Side-chain changes in a minibinder against a head decoration protein

The target was a head decoration protein from Alphaproteobacteria: MGIVFQEGRHAGEFLVSEGNGNIARETGTIKAGVGHLEAGAVLGQITADKTFVPVNPDATDGSQTAKAILFAGVNATTTAQRATLMVRLCEVNAEALVWPSGTTGAEIAAALAQLADHFIIAR

The starting design was a 63-residue minibinder: DDDYEREERFRYNLQMLLRQADYEIEKIKENAKNGASPEEIFKQIEKMIENFLEVLEEILEEA

A model of the two together, with the target as the first chain:
Amino acid sequence: MGIVFQEGRHAGEFLVSEGNGNIARETGTIKAGVGHLEAGAVLGQITADKTFVPVNPDATDGSQTAKAILFAGVNATTTAQRATLMVRLCEVNAEALVWPSGTTGAEIAAALAQLADHFIIAR
Amino acid sequence: DDDYEREERFRYNLQMLLRQADYEIEKIKENAKNGASPEEIFKQIEKMIENFLEVLEEILEEA
Repeated sequence: MGIVFQEGRHAGEFLVSEGNGNIARETGTIKAGVGHLEAGAVLGQITADKTFVPVNPDATDGSQTAKAILFAGVNATTTAQRATLMVRLCEVNAEALVWPSGTTGAEIAAALAQLADHFIIAR
Repeated sequence: DDDYEREERFRYNLQMLLRQADYEIEKIKENAKNGASPEEIFKQIEKMIENFLEVLEEILEEA
């Protein structure tokens, strides 16, 4: 067997723990056109329309601030997608989070601090 | 019954919030050890308290 099988990320695989009941999760809208997003993608929110996109530290539209983590993968290539988001009171495996290509260590550290403002704690 | 389950959910969520706040407090202490100014430390504490109260409010609304 010389082939390495790679599976996509499983829903909630990044979660270490979460609050009991519905406290940690909300449904949000992933903006059309962002493509395939994996479970564990760190997201920011566009202030004008409240949609979520991959966190973009260079943005000025609100998405520069990490606010949520995608629970399960979605394909928002052509249409917006309703999705379960981790938004508070959970603990996550920092190494299992998904970042845009080119995100620096300093940008990751800042985003984790932004998530901690909602008591999403990376370990 | 429903009251017991609601109370247990509240206790669990409050305990988790308090544990996470303790970790945030440890980060603030480390920043102080590393030379953060008193003004910086005050702002970090103030922000942590505001964030804590926001999550606590959500826990209470769910209860």

The site took in the target's stretch from S17 to I23, the hydrophobic residues L89, F119 and I121, and the charged R88, E91 and D117. Two binder helices lay against it. All structures and outcomes were computed rather than measured, with the effect of each change inferred from the predicted interface.

The first variant was Q20A+M48F. Binder Q20 had hydrogen-bonded to the target's C90 backbone and rested on F119 and I121, while M48 only grazed target F119. With the pair introduced, predicted affinity rose, and this became the baseline, the design on which further changes were made. A20 kept both hydrophobic contacts and F48 settled against target F119. Better burial of that ring may have helped, though neither change was tested alone.

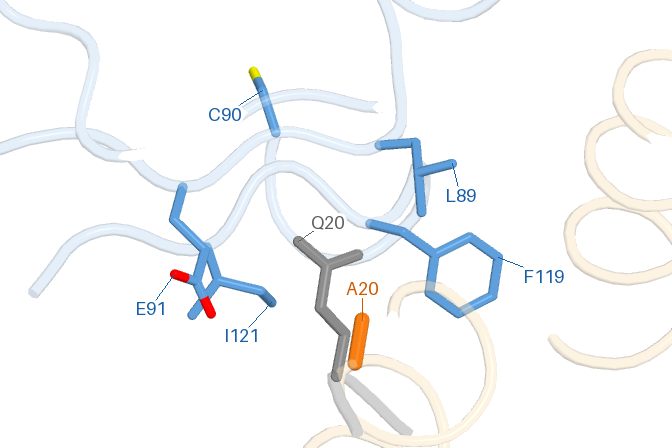
Q20A near target L89, C90, E91, F119 and I121, with the old side chain gray, the new one orange and target residues blue. In every panel, a dashed line is a polar contact in that particular model; some don't hold up in repeat predictions, and the text doesn't count them.

Y12W replaced a tyrosine that lay on target G19 and N20 and hydrogen-bonded to the E18 backbone. The predicted effect on binding was unfavorable. Tryptophan retained only the N20 contact, perhaps because its larger ring fitted poorly along this loop.

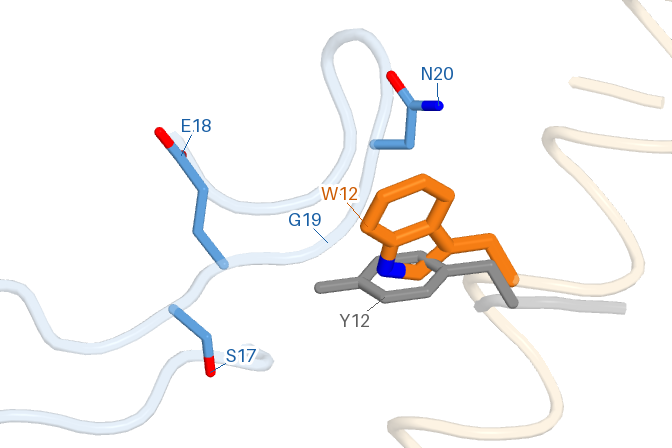
Y12W beside target S17, E18, G19 and N20.

F48R put a charge in place of the ring touching target F119. This variant was expected to bind far less avidly. R48 formed a salt bridge with target D117 but left F119, and binder V55 lost target R88 and L89. The ion pair was apparently a poor trade for hydrophobic packing.

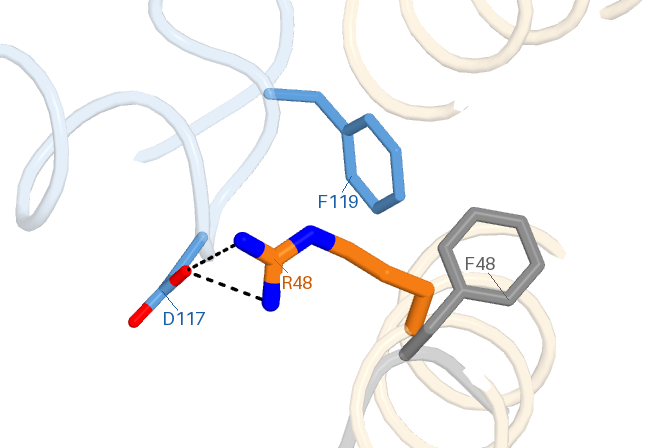
F48R with target D117 and F119.

E24N changed a glutamate that touched target A116 and F119 and sat near the acidic D117. Modelled affinity rose, and the change joined the baseline. N24 hydrogen-bonded to the target's A116 backbone, so the neutral amide probably both relieved repulsion and supplied a donor that the carboxylate lacked.

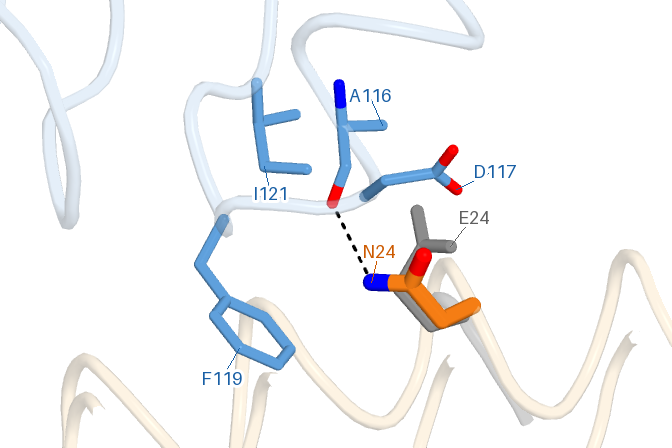
E24N with target A116, D117, F119 and I121.

R9H shortened a side chain resting on target N20. The computed effect was unfavorable, so arginine stayed. Histidine touched N20 too, and the contacts did not explain the difference.

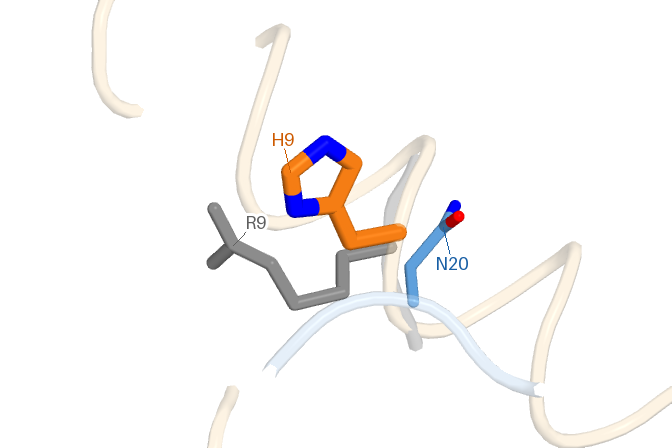
R9H beside target N20.

Y12Q removed the ring lying along target E18, G19 and N20. The binder was predicted to hold on about as before, and the baseline kept tyrosine. Q12 merely brushed target N20, while binder E54 gained a salt bridge to target R88. The E18 hydrogen bond thus looked dispensable, making bulk the likelier trouble with tryptophan.

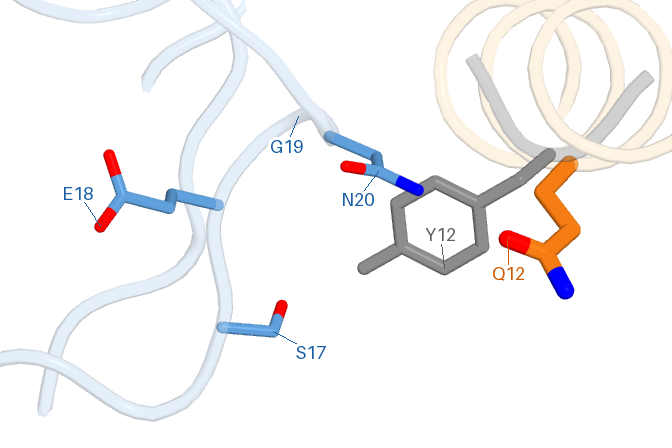
Y12Q beside target S17 through N20.

A20Q+N24E restored two starting residues, where A20 had touched target F119 and I121 and N24 had bonded to the target's A116 backbone. Predicted affinity fell sharply. Q20 recovered its bond to target C90, but the A116 bond vanished and E24 again faced target D117. Renewed repulsion probably contributed, and F48, still present, was not enough to preserve the earlier gains.

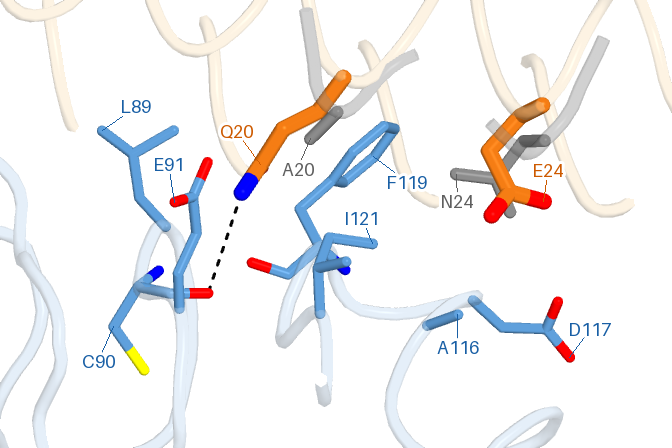
A20Q+N24E with target C90, A116, D117, F119 and I121.

N13L replaced an asparagine that touched target G19, N20 and I23 and hydrogen-bonded to the N20 backbone. The modelled effect was strongly unfavorable. Leucine kept G19 and I23 but lost N20, and binder V55 and I59 came off target L89. Although similar in size, leucine has no amide, which suggested that the backbone bond helped seat the binder.

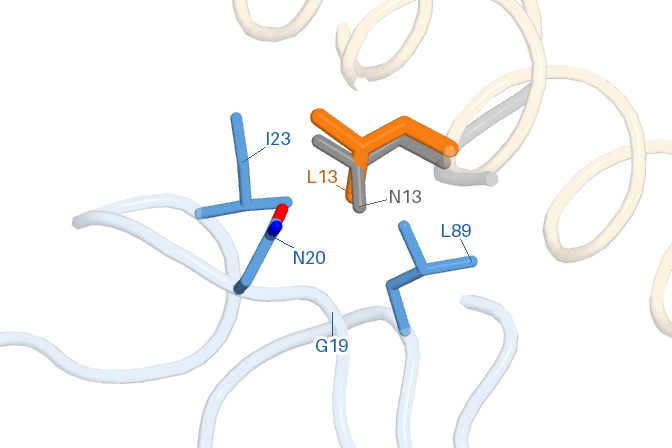
N13L with target G19, N20, I23 and L89.

M16L+L17F+V55I altered three residues around target L89. On the target, M16 had also touched S17, E18 and C90, L17 had reached F119, and V55 had met R88 and F119. The variant was expected to bind more avidly, and all three changes entered the baseline. L16 now lay on target E18, L89 and E91, F17 and I55 kept their predecessors' partners, and binder A21 reached target F119. Together they plausibly filled the hydrophobic center more snugly.

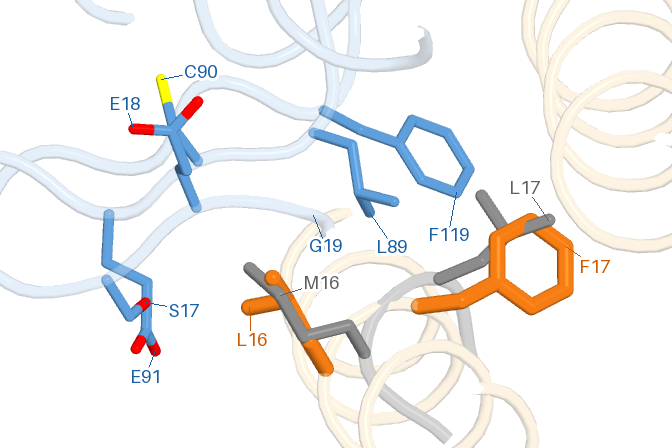
M16L+L17F with target S17, E18, L89, C90, E91 and F119.

L16V trimmed the leucine spanning target E18, L89 and E91. With valine there, computed affinity dropped steeply. Only the L89 contact survived, presumably because the shorter, beta-branched side chain could not reach the flanking strand residues.

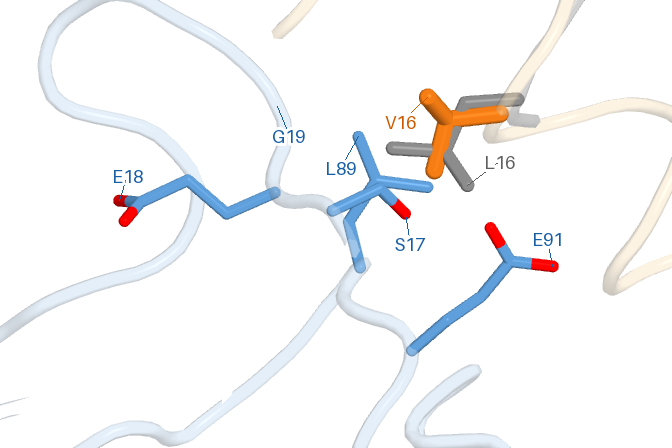
L16V with target S17, E18, G19, L89 and E91.

A20R placed a long, charged side chain where a methyl group met target F119 and I121. The prediction was very unfavorable for binding. Arginine could not be placed reliably, so its contacts were unknown, although crowding at this hydrophobic spot was a reasonable guess.

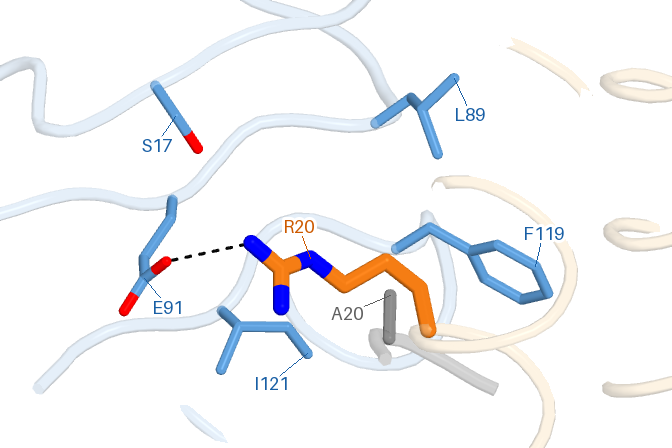
A20R near target S17, L89, E91, F119 and I121.

A21L enlarged the neighboring alanine, which sat against target F119. The binder was predicted to bind much less avidly. Leucine still touched F119, and binder K27 even gained a salt bridge to target D117. The contacts offered no clear cause, but there may have been too little room for leucine.

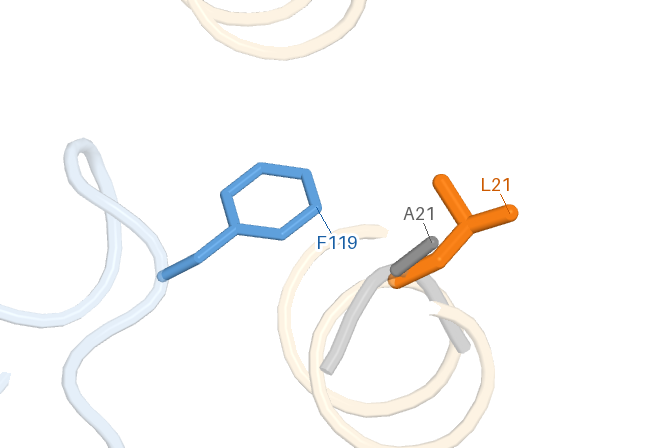
A21L against target F119.

E58R reversed the charge of a second-helix residue resting on target I23. Predicted affinity increased, and the baseline took up the arginine. R58 kept I23, formed a salt bridge with target E26 and lay against target R88. The new ion pair seemingly outweighed the cost of bringing two arginines together.

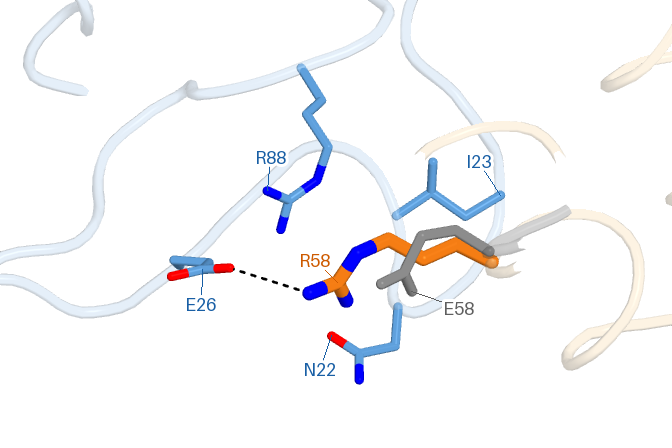
E58R with target N22, I23, E26 and R88.

Y12D+N13W+A20P changed the two residues bonded to the target backbone at E18 and N20, along with the alanine on target F119 and I121. The computed effect was heavily unfavorable. D12 found no stable partner, W13 only skimmed target I23 and L89, and P20 kept the alanine's contacts. Losing the N13 bond and straining the helix with proline were both plausible causes, but they could not be separated.

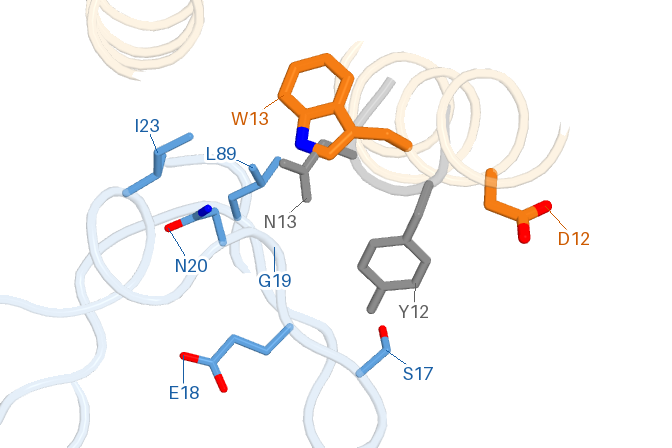
Y12D+N13W with target S17 through N20, I23 and L89.

Y12H offered a smaller ring in place of the tyrosine that touched target N20 and bonded to the E18 backbone. Expected binding was essentially unchanged, and tyrosine remained. Histidine made both interactions, consistent with a position that tolerated polar side chains of moderate size.

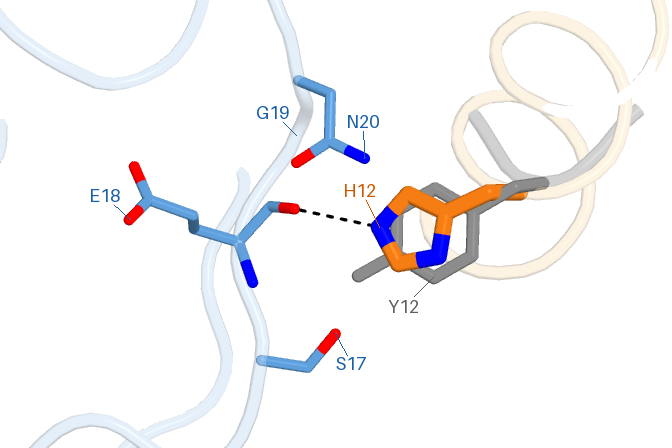
Y12H beside target S17 through N20.

L16F+R19E+A20K replaced the leucine on target E18, L89 and E91, the arginine paired with target E91, and the alanine on target F119 and I121. Modelled affinity fell. F16 spread onto target S17, G19 and C90, E19 had no lasting contact, and K20 took over the E91 salt bridge. Meanwhile binder Y23 lost target A116, and K27 lost target A113 and D117. The larger residues may have loosened the hold on that target helix, though no single change could be blamed.

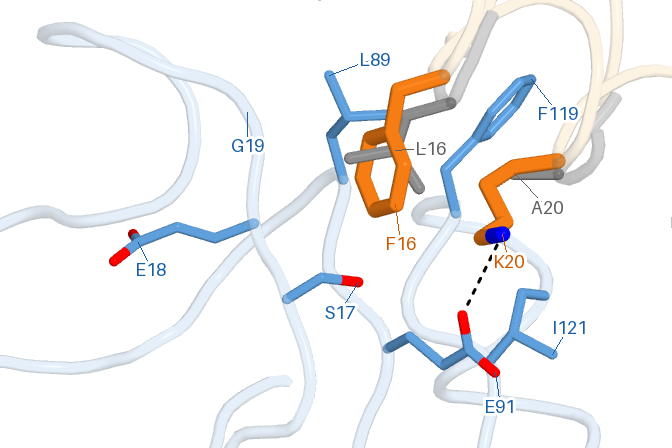
L16F+A20K with target S17, E18, G19, L89, E91, F119 and I121.

The best design carried M16L+L17F+Q20A+E24N+M48F+V55I+E58R. Its interface was modelled with confidence, and it was predicted to bind far better than the start: DDDYEREERFRYNLQLFLRAADYNIEKIKENAKNGASPEEIFKQIEKFIENFLEILERILEEA

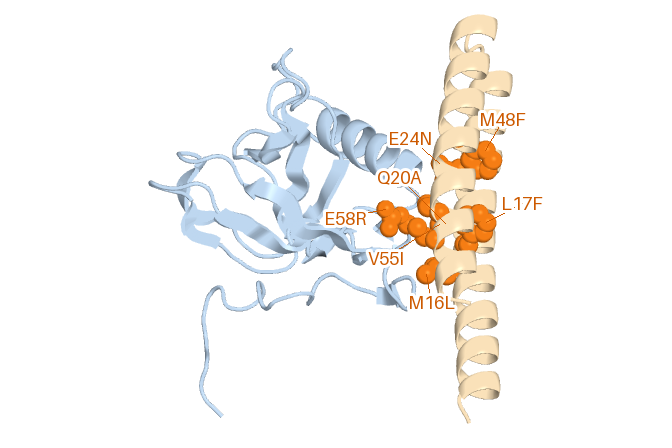
The final complex, with the target pale blue, the binder pale orange and side chains that differ from the start as orange spheres.

The predictions favored a close hydrophobic fit around target L89, F119 and I121. In the binder, that meant leucine at 16, phenylalanine at 17, 48 and 52, isoleucine at 55 and 59, and small alanines at 20 and 21, though several of these arrived in groups and 52 and 59 were never varied. Around that center, they favored asparagines at 13 and 24 to bond with the target backbone, arginine at 9 against target N20, and arginine at 58 to meet target E26. The best design also kept R19 paired with target E91, while position 12 accepted tyrosine, histidine or glutamine.

They argued against tryptophan at binder position 12, losing the amide at 13, shortening 16, adding bulk at 20 or 21, placing an acid at 24 beside target D117, and giving up the ring at 48 for a salt bridge.